# Refining a nanobody against Mycolicibacterium Cullin

The target, Cullin from Mycolicibacterium: MDALMNARPFSTEDVALLAKRYRGARGLQRLRTALPLVDGGAESPRETWLRLLFVDAGLPYPTTQYVVLDESGRYVRRLDMVWEEFRVGAEYDGEQHLTSRGQYVLDVQVSRVLQRLGWHVIHVIKEDWPTEVVAEARTALLARGWRPRK

The starting nanobody, numbered sequentially along its chain: QVQLQESGGGLEQAGDSLRLSCAASGLTISSNAMGWFRQAPGKEREFVAYINRRGRFTYYTNSVKGRFTISRDNAKNTVYLQMNSLKPEDTAVYYCARASDLYVVDTEEEYDYWGQGTQVTVSS

Here is the predicted structure of the unmutated complex.
């Protein structure tokens, strides 16, 4: 019998609905802890590589699988990793080929909302050089008030 | 022979526009980030603009942001600096430089090849 069909992973929309019900720091922390479990419980190998690239370069540890909400508490997007204090995020865009027109329109709308909320989001592709990815992140963090330790 | 060669400098009036070019020969720049620096008389050379390898990310010193635009044409192995709304304070020798494979974009130590420079003079 196919018992696997009795359980479904949480969608990002399910997570957004839960965020509306569980406001406050404790409720939001529980939500963010559960986010990796929604899509199978782990960041991809490329997201792990990217996170370690930033840490090894001396940047602060980012928060992974971060849910961005708008001013009204509505779901906007789950970013692969962020430095929340500085509104800097990064995503590994490994398989974003051949999107439909409907999906393209949604991606543009999300980007506009993120910009309005003050986010700088780095979209990393496999063709990018690691040092240039770090340079962009470092420059964005410094511009937003991060200061490296001596 | 390996070199970066700036061109397009000259004498301009305040408010004018000028476009600098940086052509590479004997050296491929399509695989590297590039920068522009400038040195005014009696001052240290200072960072002006940065563009990453693919041109997606640019960064500018505050005094030129909104007036200058760095761009690149990798097929022509060339980097450009479009300078609009020129001010007398922009008077300097402008240098093109190729970034090394390091993380900091706005310090001279991060650049491993330099051009000879081109003079830009802006009169009031």
């Amino acid at each position: 019998m196919d018992a696997l069909m009795n359980a479904r992973p949480f969608s990002t929309e399910d997570v957004a609905l839960l965020a509306k019900r569980y406001r406050g720091a404790r409720g939001l922390q529980r939500l963010r802890t559960a986010l990796p479990l929604v899509d199978g419980g782990a960041e991809s190998p490329r997201e792990t590589w990217l996170r370690l690239l930033f840490v090894d370069a001396g940047l602060p540890y980012p928060t992974t699988q971060y849910v961005v909400l708008d001013e009204s508490g509505r779901y906007v997007r789950r970013l692969d990793m962020v430095w929340e204090e500085f509104r800097v995020g990064a995503e590994y865009d490994g398989e974003q080929h051949l999107t439909s027109r409907g999906q393209y329109v949604l991606d543009v709308q999300v980007s506009r909302v993120l910009q309005r909320l003050g986010w700088h989001v780095i979209h990393v592709i496999k063709e990018d050089w690691p040092t240039e990815v770090v340079a962009e992140a470092r420059t964005a963090l410094l511009a937003r008030g991060w200061r490296p330790r001596k | 022979q390996v070199q970066l060669q700036e061109s397009g400098g000259g004498l301009e009036q305040a408010g004018d526009s000028l476009r600098l070019s940086c052509a590479a020969s004997g050296l491929t720049i399509s695989s590297n980030a590039m920068g522009w620096f400038r040195q005014a008389p009696g001052k240290e050379r200072e960072f002006v603009a940065y563009i990453n390898r693919r041109g997606r990310f640019t960064y500018y010193t505050n005094s030129v942001k909104g007036r200058f635009t760095i761009s690149r044409d990798n097929a022509k192995n060339t980097v450009y600096l479009q300078m609009n709304s020129l001010k007398p304070e922009d008077t300097a020798v402008y240098y093109c430089a190729r970034a090394s494979d390091l993380y900091v974009v706005d310090t001279e130590e991060e650049y491993d090849y330099w051009g000879q420079g081109t003079q830009v003079t802006v009169s009031s």

All structures and changes in binding described here are computed predictions, and none has been checked by measurement.

## Step 1: R53→D/V105→N

Q: With the starting nanobody as the reference, what does R53→D/V105→N do?

A: It ranks far worse. In the reference, binder R53 in CDR2 lies against target W129 and hydrogen-bonds to target E132 and the E127 backbone, while binder V105 in CDR3 grazes target A135 and T139. The variant cannot be placed reliably on the target. Aspartate brings negative charge to an acidic patch, a plausible cause, though the two replacements are not tested separately.

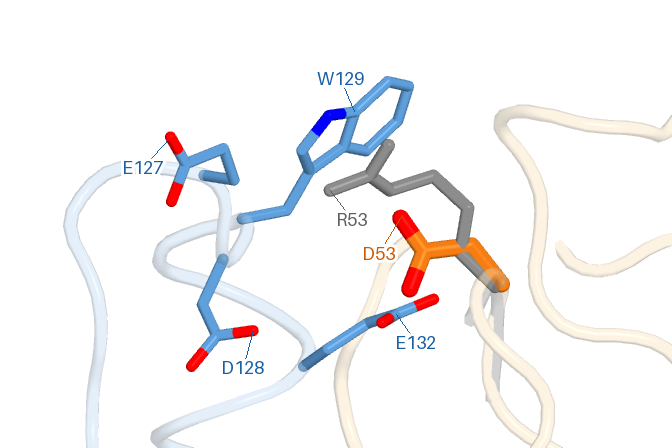
R53→D overlaid on the reference pose, with the old side chain gray, the new one orange, and target E127, D128, W129 and E132 blue. Each close-up shows one of several predicted models, with close polar atoms joined by dashes; the text follows the consensus of the predictions, so the two can differ.

## Step 2: S31→M/V104→W

Q: How does the nanobody fare with S31→M/V104→W?

A: The pair ranks worse. Binder S31 in CDR1 rests on target W129, and binder V104 on target R138, but the variant's binding mode is uncertain. Both replacements add bulk, which one or both sites may struggle to fit in these shapes.

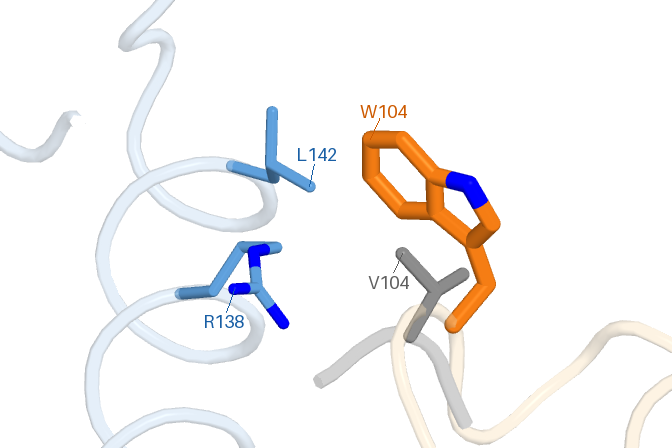
V104→W with target R138 and L142.

## Step 3: N32→S/Y50→N/V104→M

Q: What follows from N32→S/Y50→N/V104→M?

A: This design ranks far worse. Beforehand, binder N32 and Y50 only brush target E132, with Y50 also near target A135, and binder V104 meets target R138. No dependable pose emerges afterward, and these modest contacts do not explain so large a drop.

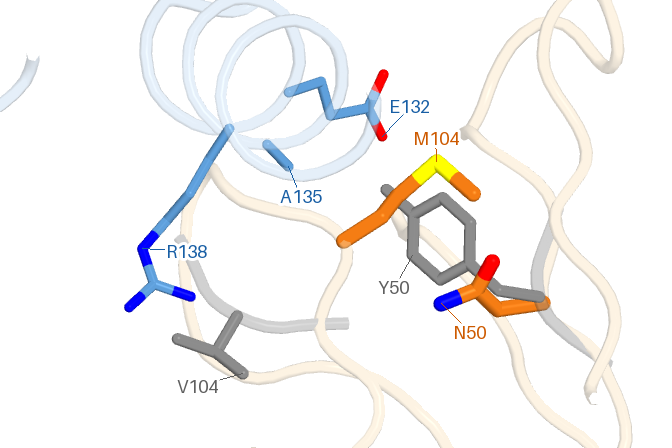
V104→M and Y50→N overlaid on the reference pose, with target E132, A135 and R138.

## Step 4: N32→Q/V104→I

Q: Where does N32→Q/V104→I leave the design?

A: It ranks about the same, so the reference stays. Binder Q32 reaches target W129, whereas N32 only skimmed target E132, and I104 rests on target R138 as valine did. Binder R54 also gains contact with target I125 and a salt bridge to D128. Added contacts alone evidently do not ensure stronger predicted binding.

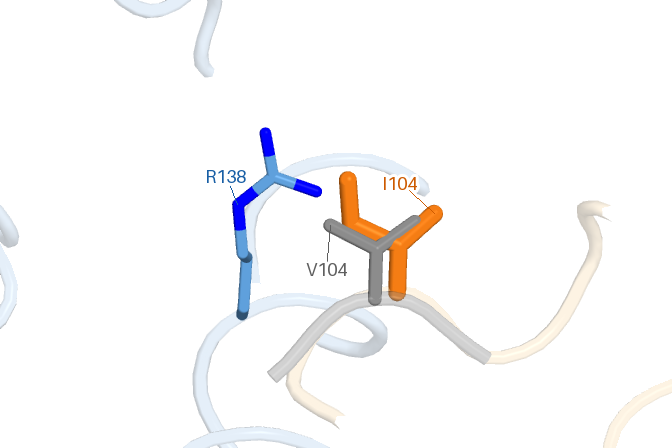
V104→I with target R138.

## Step 5: R56→N/V105→L

Q: What is the effect of R56→N/V105→L?

A: The result ranks far worse. Binder R56 hydrogen-bonds to the target H123 backbone and forms salt bridges with target D128 and E136, while binder V105 lightly touches target A135 and T139. The variant has no trustworthy pose. Losing the arginine is a tempting explanation, but the larger leucine arrives with it, so this does not show that R56 is required.

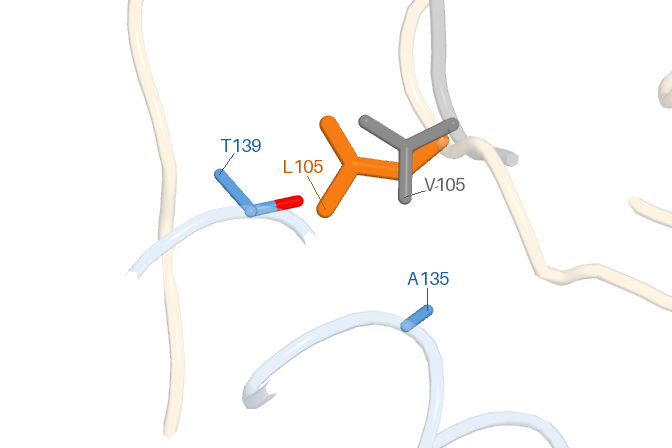
V105→L with target A135 and T139.

## Step 6: A33→M/L102→I

Q: How does A33→M/L102→I compare with the reference?

A: It ranks far better and becomes the reference. Binder I102 makes a backbone hydrogen bond to target T131, which L102 only grazed. Binder M33 brushes target T131 as well as E132, alanine's neighbor. Elsewhere, binder R53 gains packing and a salt bridge with target E132, R54 meets target I125, and Y103 loses its packing against target A57, T131 and V134.

Isoleucine branches close to the backbone and methionine fills more space than alanine, so together they may reseat the loops. Neither can be credited alone.

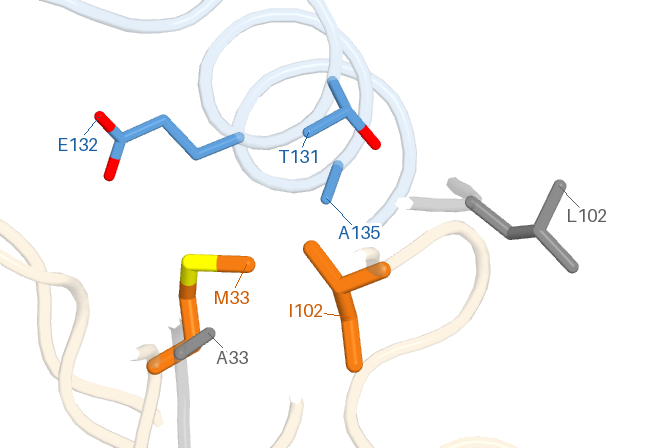
L102→I and A33→M with target T131, E132 and A135.

## Step 7: R53→I/R54→P/R56→K

Q: What happens when CDR2 receives R53→I/R54→P/R56→K?

A: The design ranks far worse. In the reference, binder R53 engages target E127, W129 and E132, R54 lies on target I125, and R56 now only skims target H123 and D128. The variant's placement is unresolved. Isoleucine cannot keep the salt bridge to E132, and proline restricts the backbone, so either could unsettle the loop.

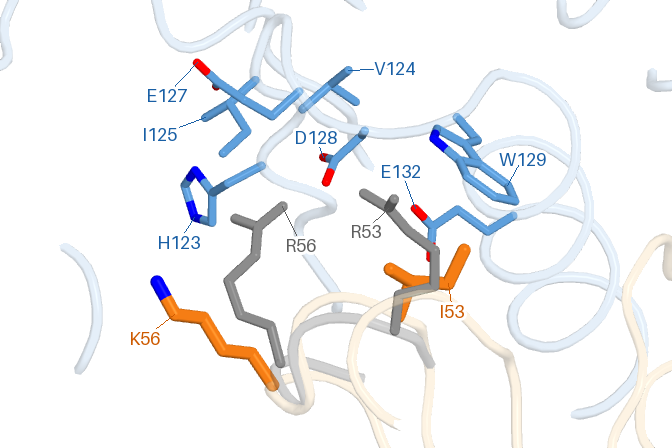
R53→I and R56→K overlaid on the reference pose, with target H123, E127, D128, W129 and E132.

## Step 8: Y103→F

Q: What does Y103→F do on its own?

A: It ranks about level with the reference and is not kept. Binder Y103 both lies against target R138 and hydrogen-bonds to it. F103 loses that bond, keeps the packing and adds target V134, suggesting that the hydroxyl is dispensable while the ring remains.

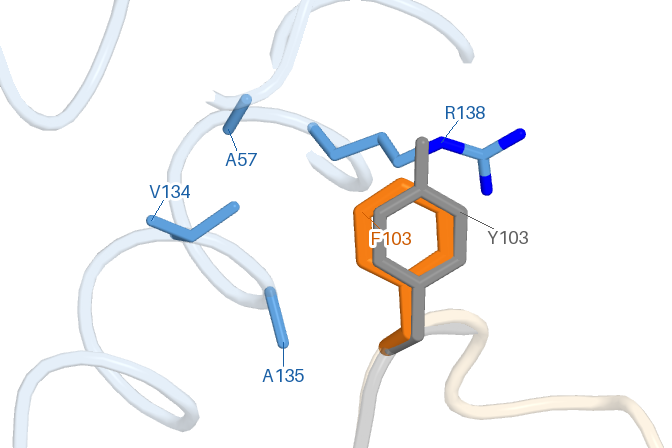
Y103→F with target A57, V134, A135 and R138.

## Step 9: F57→I/I102→F

Q: How does F57→I/I102→F turn out?

A: This pair ranks far worse. Binder F57 sits against target H120, E136 and T139, and the binder I102 backbone bonds to target T131. The new contacts cannot be read with confidence. Isoleucine may cover less surface than the ring at 57, or a ring at 102 may displace CDR3.

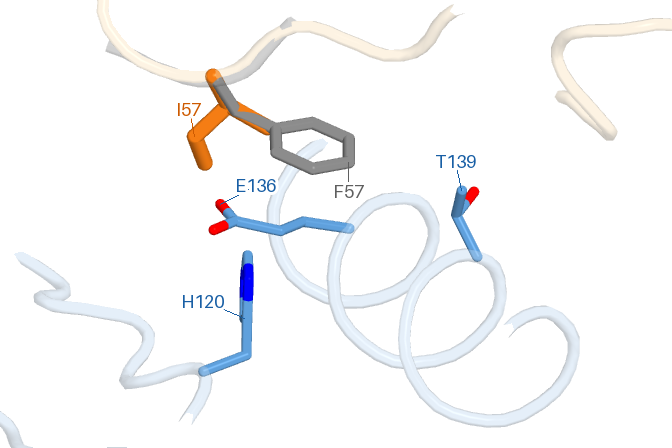
F57→I overlaid on the reference pose, with target H120, E136 and T139.

## Step 10: N52→Y/D101→S

Q: What comes of N52→Y/D101→S?

A: It ranks far worse. Binder N52 lightly touches target E132 and E136, and binder D101 hydrogen-bonds to target T131, whereas the variant finds no convincing pose. Tyrosine might crowd the target helix, and the shorter serine might fail to reach T131.

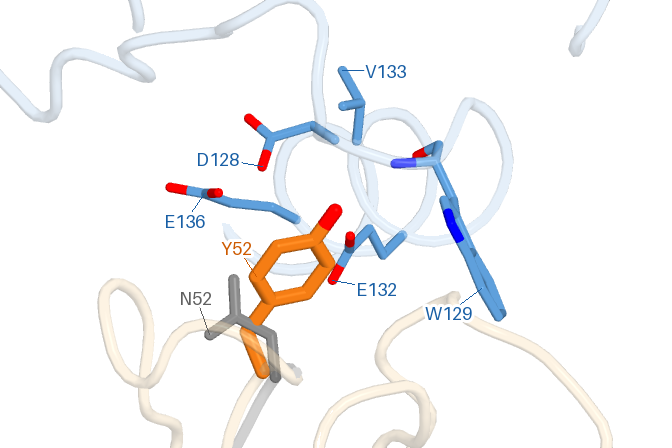
N52→Y overlaid on the reference pose, with target D128, W129, E132, V133 and E136.

## Step 11: F57→Y/Y103→R

Q: How does the design respond to F57→Y/Y103→R?

A: It ranks far worse, and the pose shifts. Binder Y57 leaves target H120 and T139, stays on E136, and meets I122, H123, D128 and V133, hydrogen-bonding to D128 and the H123 backbone. Binder R103 makes a backbone hydrogen bond to target R138 but puts positive charge beside it, where a ring used to lie.

Binder M33 and N52 gain contacts with target E132, R56 takes over from R54 on target I125, and D101 loses its bond to target T131. Charge repulsion and the altered seating may outweigh the gains.

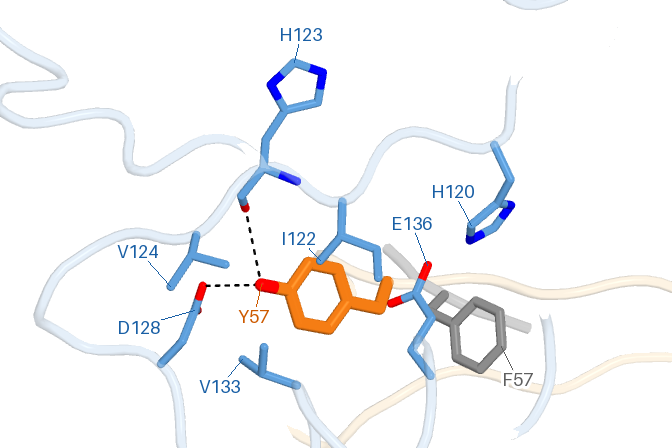
F57→Y with target H120, I122, H123, D128, V133 and E136.

## Step 12: D101→N/V105→P

Q: What happens when CDR3 receives D101→N/V105→P?

A: The variant ranks far worse. In the reference, binder D101 bonds to target T131 and binder V105 now rests on target T139. No reliable arrangement replaces this. Asparagine can still hydrogen-bond but lacks the charge, and proline may distort the loop; either could contribute.

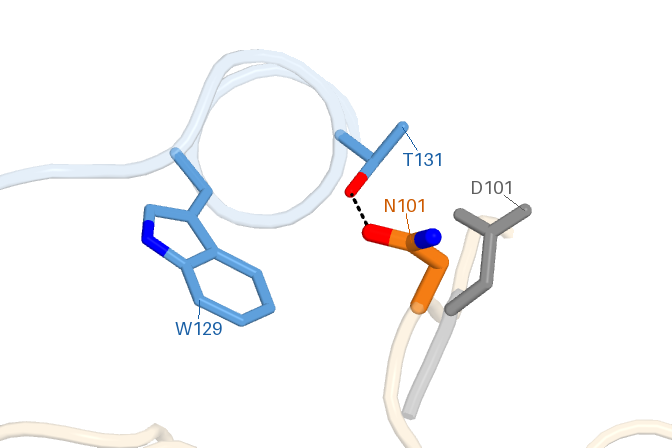
D101→N with target W129 and T131.

## Step 13: S31→I/Y50→R/I102→V

Q: Where does S31→I/Y50→R/I102→V land?

A: It ranks far worse. Binder S31 and Y50 make only glancing contact with target W129 and E132 respectively, and I102 bonds to target T131 through its backbone, as valine also could. With the variant's pose uncertain, the contacts offer no clear explanation.

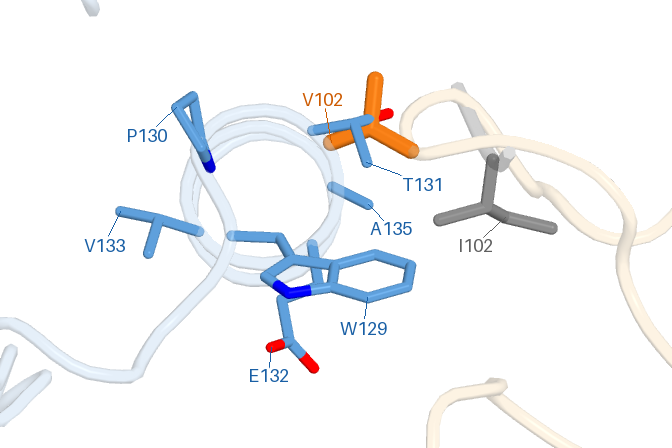
I102→V overlaid on the reference pose, with target W129, P130, T131, E132, V133 and A135.

## Step 14: V104→Y

Q: What does V104→Y do on its own?

A: It ranks better and is carried forward. Binder V104 only grazes target R138 in the reference, while Y104 lies against both R138 and L142. Binder Y103 gives up a hydrogen bond to R138, though its backbone bonds there in the new reference.

The longer, flat side chain probably covers more of this target helix. Tryptophan at 104 ranks worse in step 2, but with S31→M and in an earlier design, so it remains unclear whether other rings would serve.

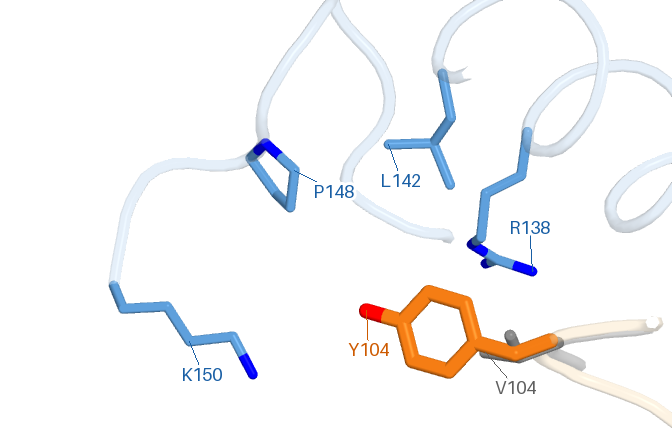
V104→Y with target R138, L142, P148 and K150.

## Step 15: R53→Y/F57→W/Y103→G

Q: How does R53→Y/F57→W/Y103→G fare?

A: This combination ranks far worse. It alters binder R53 on target E127, W129 and E132, F57 on target H120, E136 and T139, and Y103 on target R138, leaving no credible pose. The lost charge, the larger ring at 57 and the missing ring at 103 are all possible causes.

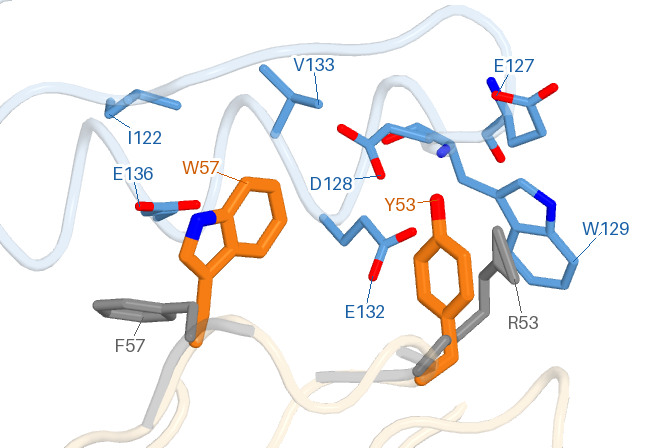
F57→W and R53→Y overlaid on the reference pose, with target I122, E127, W129, E132 and E136.

## Step 16: S31→D/R56→T/Y103→F

Q: What follows from S31→D/R56→T/Y103→F?

A: This combination ranks better and becomes the reference. Binder D31 rests on target W129 as serine did, and F103 keeps tyrosine's packing and backbone hydrogen bond with target R138. Binder R56 had regained its bond to the target H123 backbone and its salt bridge to E136, yet T56 makes no lasting target contact.

The contacts do not explain the gain. They do suggest that R56 is dispensable here, which cautions against blaming step 5 on its loss alone.

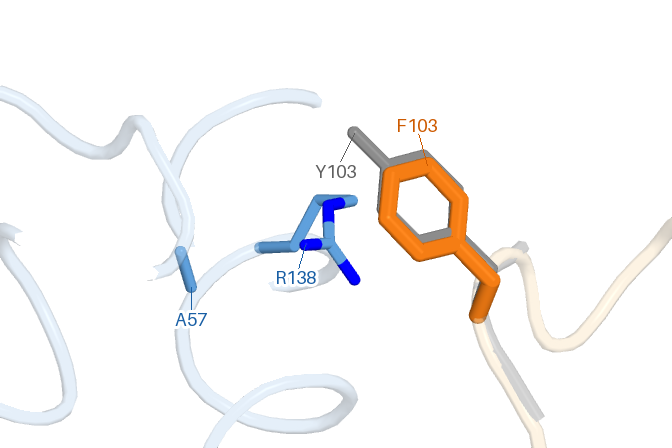
Y103→F with target A57 and R138.

## Step 17: R54→N/F57→M

Q: What is the effect of R54→N/F57→M?

A: It ranks far worse. Binder R54 now bonds to the target H123 backbone, lies on I125 and forms a salt bridge with D128, while binder F57 covers target H120, E136 and T139. The variant cannot be positioned with confidence. Asparagine lacks arginine's reach and charge, and methionine lacks a flat ring, so either may loosen CDR2's modelled hold.

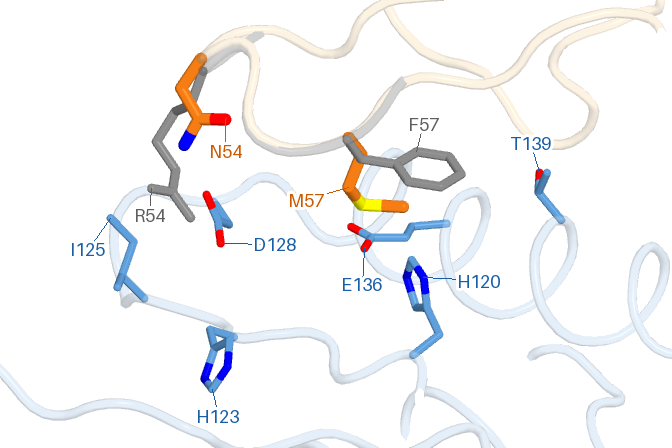
F57→M and R54→N overlaid on the reference pose, with target H120, H123, I125, D128, E136 and T139.

## The resulting design

The best design comes from step 16 and carries S31→D/A33→M/R56→T/L102→I/Y103→F/V104→Y. It ranks far better than the start, and its interface is predicted with confidence.

Its sequence: QVQLQESGGGLEQAGDSLRLSCAASGLTISDNMMGWFRQAPGKEREFVAYINRRGTFTYYTNSVKGRFTISRDNAKNTVYLQMNSLKPEDTAVYYCARASDIFYVDTEEEYDYWGQGTQVTVSS

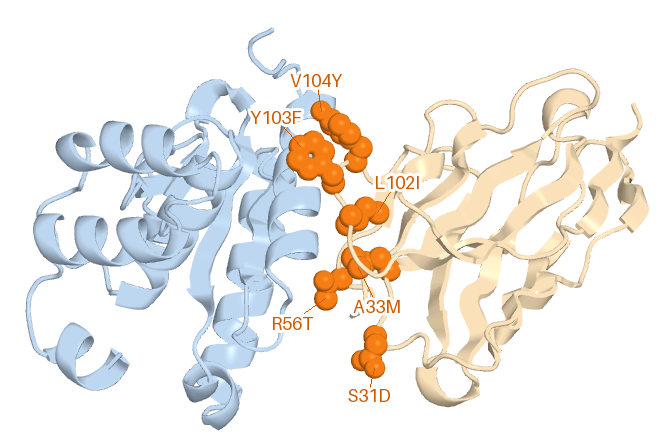
The whole final complex, with the target pale blue, the binder pale orange, and side chains that differ from the start as orange spheres.

## What this target wants from a binder

Along the target's acidic loop and the start of the following helix, the predictions favor long, positive side chains. Binder R53 pairs with target E132 and lies on W129, while binder R54 pairs with target D128 and lies on I125. Both also bond to the target backbone. Binder D31 and M33 add packing against target W129 and E132 respectively, and position 56 needs no steady contact.

Farther along the helix, the predictions favor aromatic rings: binder F57 against target H120, E136 and T139, phenylalanine or tyrosine at 103 against target R138, and Y104 across target R138 and L142. Binder Y59 and V105 rest on target T139, while binder D101 and the I102 backbone hydrogen-bond to target T131.

The predictions disfavor designs that remove the charge at binder 53 or 54, replace F57, D101 or I102, put arginine beside target R138, or introduce proline into these loops. Those warnings all come from combined replacements, so each is tentative; V104→Y is the only gain traced to a single replacement.